Nanobody substitutions against an ovoinhibitor Kazal-like domain

The target, a Kazal-like domain of chicken ovoinhibitor: EIPEIDCDQYPTRKTTGGKLLVRCPRILLPVCGTDGFTYDNECGICAHNAQHGTEVKKSHDGRCKE

The starting nanobody: QVKLQQSGGGLVQPGGSLRLSCAASESISRYDRMGWYRQAPGNQRELVATIARSGSTNYADSVKGRFTISRDNAKNTVYLQMNNLEPGDTAVYYCNLASQRGGGLPTYYWGQGTQVTVSS

Here is the predicted structure of the unmutated complex.
Amino acid sequence: EIPEIDCDQYPTRKTTGGKLLVRCPRILLPVCGTDGFTYDNECGICAHNAQHGTEVKKSHDGRCKE
Amino acid sequence: QVKLQQSGGGLVQPGGSLRLSCAASESISRYDRMGWYRQAPGNQRELVATIARSGSTNYADSVKGRFTISRDNAKNTVYLQMNNLEPGDTAVYYCNLASQRGGGLPTYYWGQGTQVTVSS
């Protein structure tokens, strides 16, 4: 069981086009996304999903293996 | 910027098969991952399948054993073979090329989408 990321905790700003831009802390606590990419922290997944309208989730803590 | 042209899709009965194609305007071998996502109305785009530059594949649990992602680097084309289709597979399918430069968020590039409808 992997806890869901709490994306609501992060500040956001709406663009003129209605997209949400997520403001992330500059903290290196890597996580592996279900898309196979490593994100610098959980907020990175939130920001990516907001930008692309995707449902990338945390696969596990730490970097994705090669 | 790379352009992705999708083809395939359509209406199919449950248990049927479809093959989706996605032709890129440049070499797909330059990207870290290639993939397929799908989006039903009111939902976000969910991952269906990815293939890494290395050839390693990953599938959503809901499609494992039924869907196969493949690629042809010489044709700059990514494929999704969909077998034993179910009504729950009904969605707009988007092909995806993705890369990640160090320190940044992944950059996703999307095809135009193609409708797959599985009638009950």

The site spans a target strand (Gly36 to Tyr39), a helix face (Gly44 to His52) and neighbouring loops. The nanobody initially covers the target's Phe37 with CDR1 and CDR3, reaches the helix with CDR3, and sets its framework against target residues Gly53 to Glu55. Both chains are numbered sequentially, without an antibody scheme.

All structures and binding effects here come from computation, with nothing measured. Every substitution is in the nanobody, and each mutant is built from and compared with the baseline, the best design up to that point.

1. What happens with Gln100→Leu, Gly103→Lys, Leu105→Phe and Pro106→Leu, all in CDR3? The predicted loss is large, and the model cannot place the mutant reliably. Gln100 hydrogen-bonds to the target's Thr38 backbone, Leu105 lies against its Tyr39, Gly44 and Ala47, and Pro106 meets its Phe37, Tyr39 and His48. Bulkier replacements may disturb this fit, though none can be singled out.

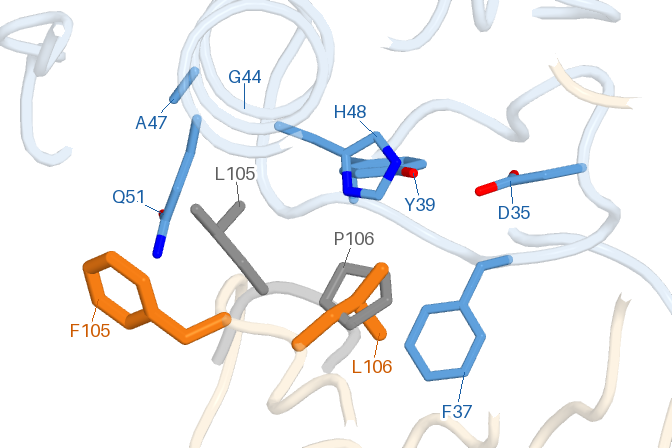
Pro106→Leu and Leu105→Phe near target Phe37, Tyr39 and His48, with old side chains gray, new ones orange and target residues blue. These views use one predicted model apiece and draw its polar contacts as dashes; the text goes by what most predictions agree on, which may be fewer bonds.

2. What does Ser99→Glu do in CDR3? It is predicted to be tolerated, ranking about the same, and the baseline stays. Serine and glutamate both merely graze the target's Phe37, so the added charge apparently finds little to attract or repel.

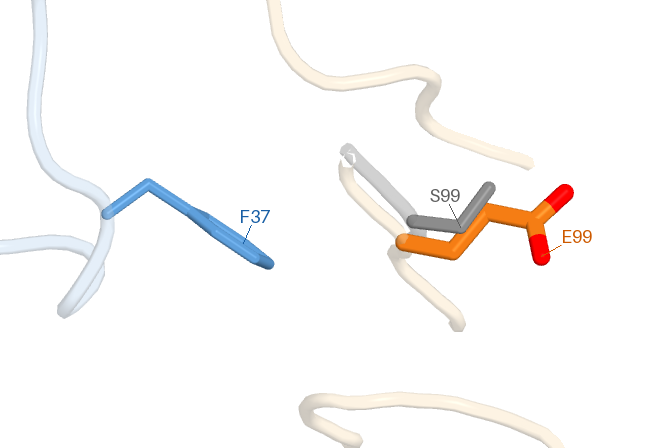
Ser99→Glu beside target Phe37.

3. How does Asn58→Arg in CDR2 fare with Ala98→Leu and Tyr108→His in CDR3? The mutant ranks far worse and has no dependable binding geometry. In the baseline, Asn58 brushes the target's Thr34, Ala98 rests on its Phe37, and Tyr108 hydrogen-bonds to its Asp35 while touching Phe37, His48 and His52. Leucine may crowd Phe37, but any of the three could be responsible.

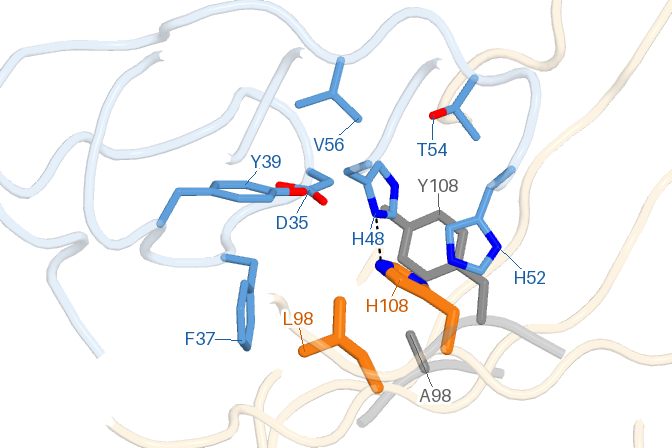
Tyr108→His and Ala98→Leu near target Asp35, Phe37, His48 and His52.

4. What about Arg33→Pro in CDR1 with Ser99→Tyr, Leu105→His and Pro106→Tyr? These are predicted to impair binding severely, leaving the complex uncertain. Arg33 normally lies over the target's Gly36 and Phe37. Proline lacks that reach and constrains the backbone, while the new rings at 105 and 106 may fit poorly where compact nonpolar residues met the helix.

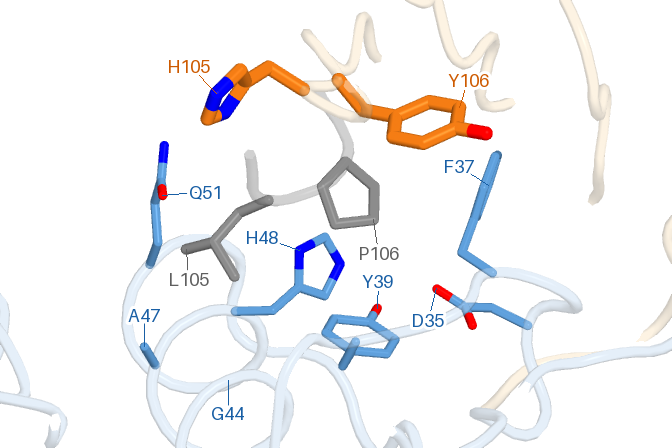
Pro106→Tyr and Leu105→His, overlaid on the earlier pose, near target Phe37, Tyr39 and His48.

5. What follows from Asp32→Gly in CDR1 with Leu105→Lys and Tyr108→Pro? The predicted effect is strongly negative, with no trustworthy placement. The mutant removes the Asp32 side chain from the target's Phe37, puts a charge where leucine met a nonpolar patch, and gives up the ring and hydroxyl of Tyr108. Their separate costs are unknown.

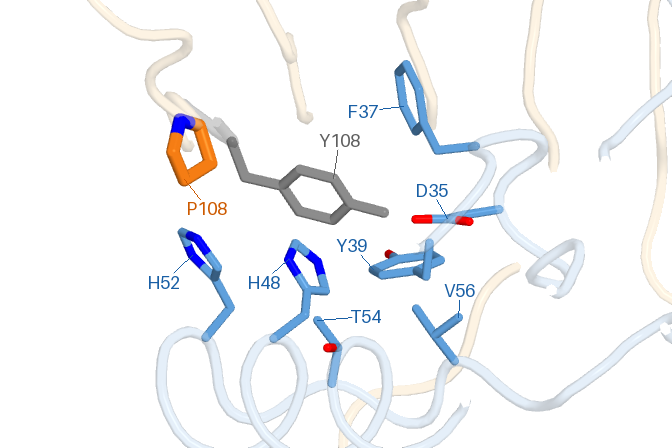
Tyr108→Pro, overlaid on the earlier pose, near target Asp35, Phe37, His48 and His52.

6. How do Asp32→Asn, Arg33→Pro, Leu105→Gln and Pro106→Ala compare? Together they are predicted to be very damaging, and the docking is unreliable. The original residues at 32, 33 and 106 all touch the target's Phe37, and Leu105 covers the adjoining helix, so the mutant probably disturbs both patches at once.

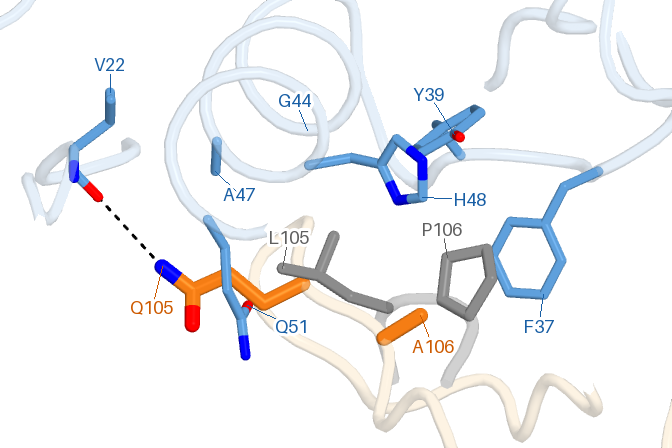
Pro106→Ala and Leu105→Gln near target Phe37, Tyr39, Ala47 and His48.

7. What do Ser99→Ile, Gln100→Lys, Gly103→Tyr and Thr107→Ile do to CDR3? They are predicted to improve binding, and all four enter the baseline. Gly103 hardly reached the target's Asp40, whereas Tyr103 lies against both Asp40 and Leu28. Lys100 keeps glutamine's contact with target Phe37 and its hydrogen bond to the Thr38 backbone, and now leans on Thr38 too. Ile99 and Ile107 add no new contact. Nearby, the nanobody's Gly104 backbone gains a hydrogen bond to Asp40, although its Arg45 loses one to target Glu55. Wider coverage plausibly explains the gain, but the credit belongs to the group.

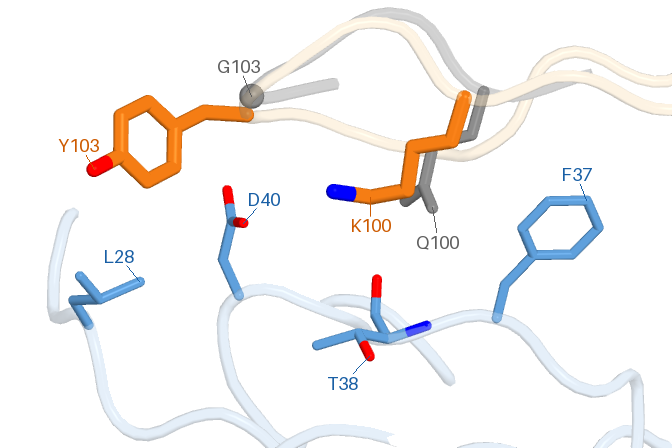
Gln100→Lys and Gly103→Tyr beside target Leu28, Phe37, Thr38 and Asp40.

8. What is the effect of Asp32→Glu, Ala98→Val and Tyr103→Arg? A large predicted loss results, with no convincing complex. Asp32 and Ala98 both touch the target's Phe37, where even modest enlargement may be awkward. The mutant also removes the aromatic ring that covered target Leu28 and Asp40.

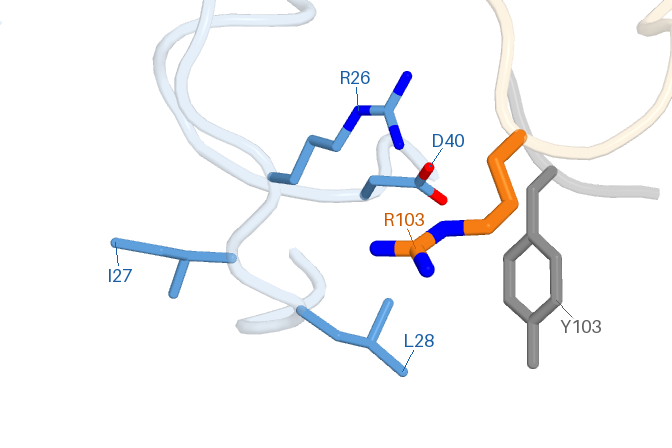
Tyr103→Arg near target Arg26, Leu28 and Asp40.

9. And Arg33→Ser with Leu105→Trp and Tyr108→Trp? This mutant ranks far worse, and its position on the target is unresolved. Serine is probably too short to replace Arg33, which in this baseline hydrogen-bonds to the target's Asp35 backbone. The tryptophans may also be too large for sites along the helix that leucine and tyrosine already occupy.

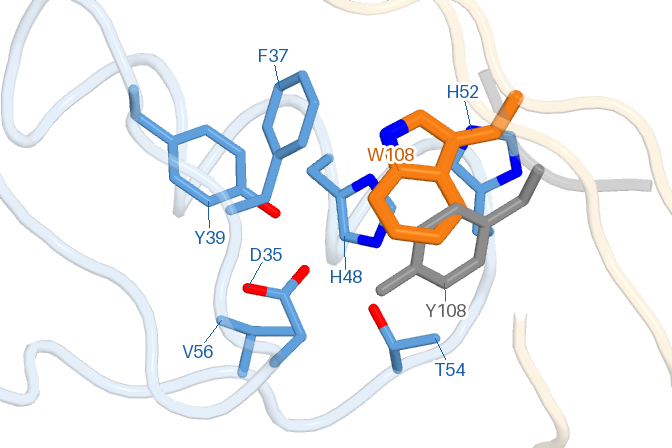
Tyr108→Trp near target Asp35, Phe37, His48 and His52.

10. What does Asn58→Ile do by itself in CDR2? It is predicted to be advantageous and joins the baseline. Asparagine only skimmed the target's Thr34, while isoleucine lightly touches Thr34, Asp35 and Gly36. A branched nonpolar side chain may suit this edge, though the contacts are slight. In the framework, Arg45 regains its backbone hydrogen bond to target Glu55, and Glu46 again approaches that like-charged residue.

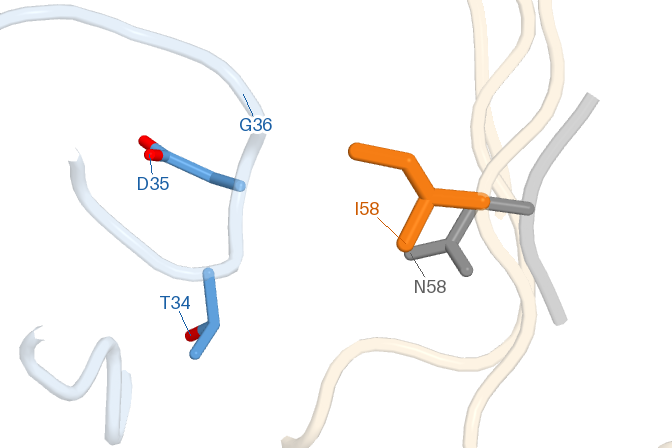
Asn58→Ile beside target Thr34, Asp35 and Gly36.

11. How does Ile58→Trp fare? It is predicted to impair binding sharply. Despite its size, tryptophan keeps no consistent contact with the target's Thr34 to Gly36, and the bond from nanobody Arg45 to target Glu55 disappears. Shape seems to matter more here than hydrophobic bulk.

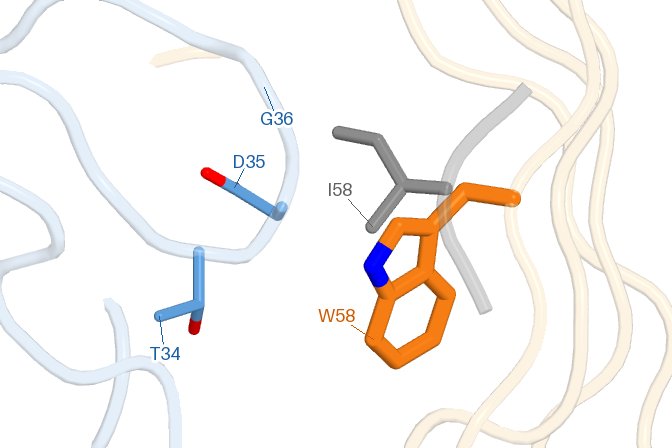
Ile58→Trp beside target Thr34, Asp35 and Gly36.

12. What comes of Ile99→Leu, Tyr103→His and Leu105→Ile? The predicted effect is strongly negative. Position 99 still grazes the target's Phe37. His103 hydrogen-bonds to target Asp40 but gives up tyrosine's packing there and against Leu28, while Ile105 keeps leucine's contacts and adds target Gln51. Lost ring coverage may contribute, but the contacts do not fully explain so large a drop.

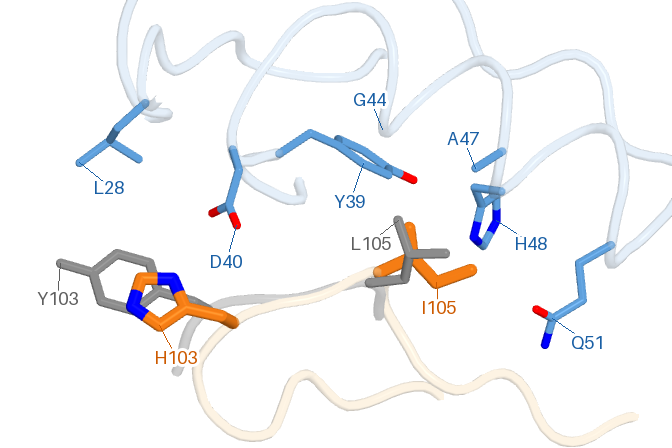
Leu105→Ile and Tyr103→His near target Leu28, Tyr39, Asp40, Ala47 and Gln51.

13. What about Ile58→Gly? The predicted loss is large. The light contacts with the target's Thr34 to Gly36 vanish, and relief of the like-charge pairing between nanobody Glu46 and target Glu55 does not compensate. Such faint contacts hardly explain the size of the effect, so isoleucine may also support the nanobody's local structure.

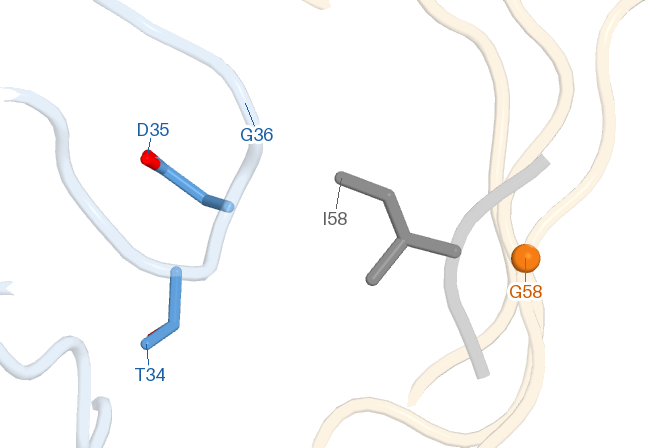
Ile58→Gly beside target Thr34, Asp35 and Gly36.

14. How does Met34→Lys in CDR1 combine with Arg101→Tyr and Tyr108→Val? The result is a predicted gain, and all three pass into the baseline. Positions 34 and 101 have no lasting target contact before or after. Val108 keeps only the target's His52, giving up tyrosine's hydrogen bond to Asp35 and its contacts with Phe37 and His48. Nanobody Arg45 also loses its bond to target Glu55. These changes do not explain the improvement, but they show that neither hydrogen bond is essential in the model.

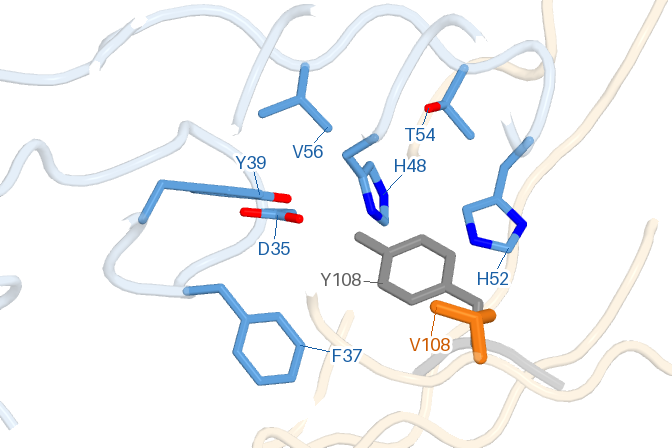
Tyr108→Val near target Asp35, Phe37, His48 and His52.

15. What happens with Ile58→Asp, Lys100→Arg, Leu105→Gly and Val108→Tyr? The mutant ranks far worse. Tyr108 recovers its former contacts, and Arg100 keeps the salt bridge that Lys100 now makes with target Asp40, though it nears the target's positive Arg63. Asp58 loses touch with the target, and Gly105 abandons its Gly44 and Ala47. Tyr103 also leaves target Leu28 and Asp40, and Arg33 loses its bond to target Asp35. These scattered losses probably outweigh what is recovered.

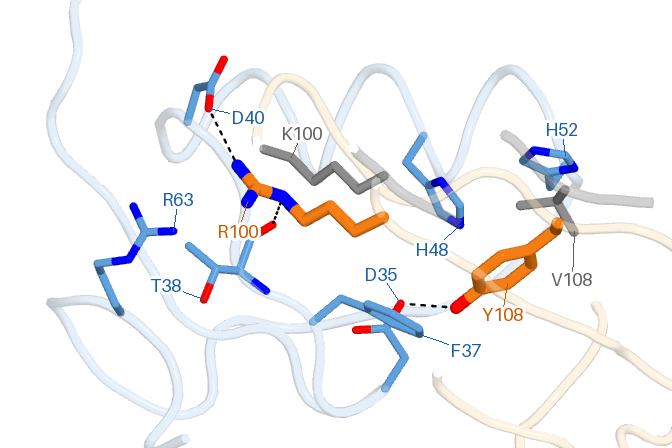
Val108→Tyr and Lys100→Arg near target Asp35, Phe37, Asp40, His52 and Arg63.

16. What does Arg33→Gly do alone? It is predicted to impair binding. Arginine hydrogen-bonds to the target's Asp35 backbone and covers Gly36 and Phe37, whereas glycine only brushes Phe37. The long side chain seems useful both as a packing surface and as a hydrogen-bond donor.

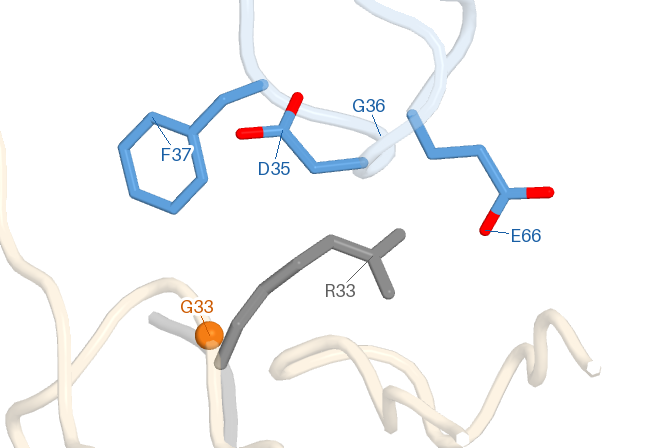
Arg33→Gly near target Asp35, Gly36 and Phe37.

17. What of Asp32→Phe, Gly104→Ser, Leu105→Val and Pro106→Val? They are predicted to be highly damaging, and no reliable arrangement emerges. Gly104 bonds through its backbone to the target's Asp40, Leu105 meets the helix, and Pro106 rests on target Phe37 and Tyr39. Replacing glycine and proline may reshape this stretch, and Phe32 could crowd Phe37.

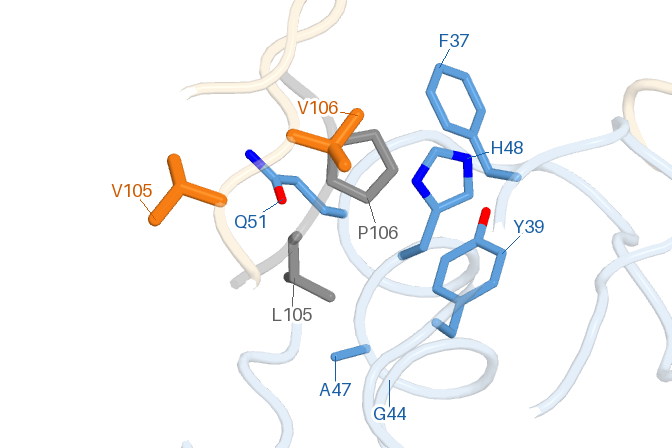
Pro106→Val and Leu105→Val, overlaid on the earlier pose, near target Phe37, Tyr39, Gly44 and Ala47.

18. How do Thr50→Ser and Ala52→Arg in CDR2 fare with Tyr103→Arg? The predicted loss is large. Ser50 grazes the target's Asp35 as threonine did, and Arg52 trades a faint touch on target Glu66 for a hydrogen bond to the Lys65 backbone. Arg103 still meets target Leu28 and Asp40, adding a salt bridge to Asp40 and a bond to the Arg26 backbone. The contacts leave the loss unexplained, so extra polar bonds are no guarantee of a better prediction.

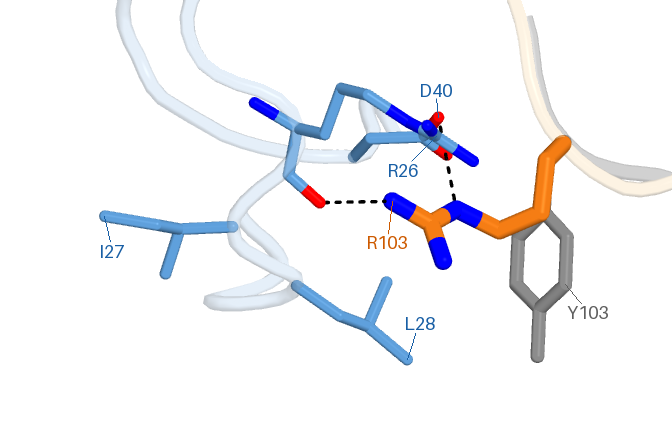
Tyr103→Arg near target Arg26, Leu28 and Asp40.

19. What does Leu105→Phe do on its own? It ranks worse. Phenylalanine keeps leucine's contacts with the target's Gly44 and Ala47 and also reaches Cys24. No lost contact accounts for the result, but a rigid ring may fit this patch of helix less comfortably than leucine.

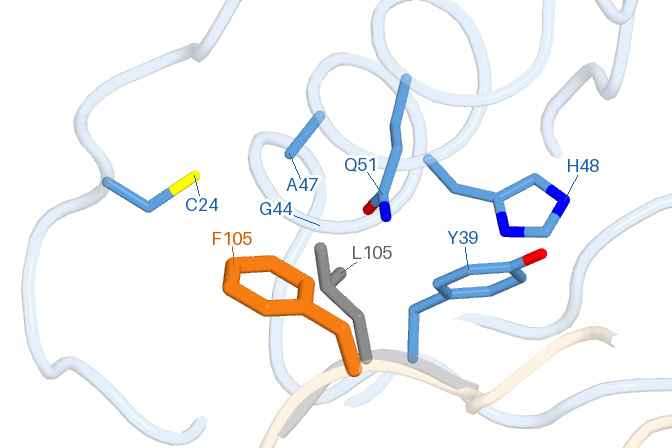
Leu105→Phe near target Cys24, Gly44 and Ala47.

The best design overall is mutant 14, which ranks far better than the start and has a confidently predicted interface. It carries Met34→Lys, Asn58→Ile, Ser99→Ile, Gln100→Lys, Arg101→Tyr, Gly103→Tyr, Thr107→Ile and Tyr108→Val.

Its sequence: QVKLQQSGGGLVQPGGSLRLSCAASESISRYDRKGWYRQAPGNQRELVATIARSGSTIYADSVKGRFTISRDNAKNTVYLQMNNLEPGDTAVYYCNLAIKYGYGLPIVYWGQGTQVTVSS

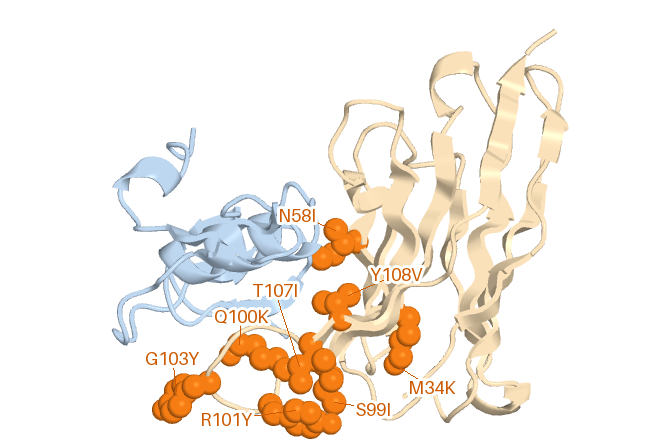
The final complex, with the target pale blue, the nanobody pale orange and side chains that differ from the start as orange spheres.

The predictions favor a binder that surrounds the target's Phe37, here with Asp32, Arg33, Ala98, Lys100 and Pro106. Position 33 is best served by a long side chain that can also hydrogen-bond to the target backbone. At the target's Asp40, the favored arrangement combines a salt bridge from Lys100, a backbone bond from Gly104 and a Tyr103 ring that extends to target Leu28, although these were never tested separately.

Against the target's Gly44 and Ala47, the predictions prefer leucine at 105, and every mutant replacing it ranks worse. Beside the target's Thr34 to Gly36, they prefer the medium-sized, nonpolar Ile58 to asparagine, glycine or tryptophan. Valine suffices at 108 against target His52, while framework residues Tyr37, Gln44, Arg45 and Trp110 cover the target from His52 to Glu55.

The predictions argue against removing the side chain at 33 or 58, or placing an aromatic ring at 58 or 105. Replacing Asp32, Ala98, Tyr103, Gly104 or Pro106 also looks risky, though that evidence comes only from combined substitutions. Additional contacts alone do not ensure better predicted binding to this target.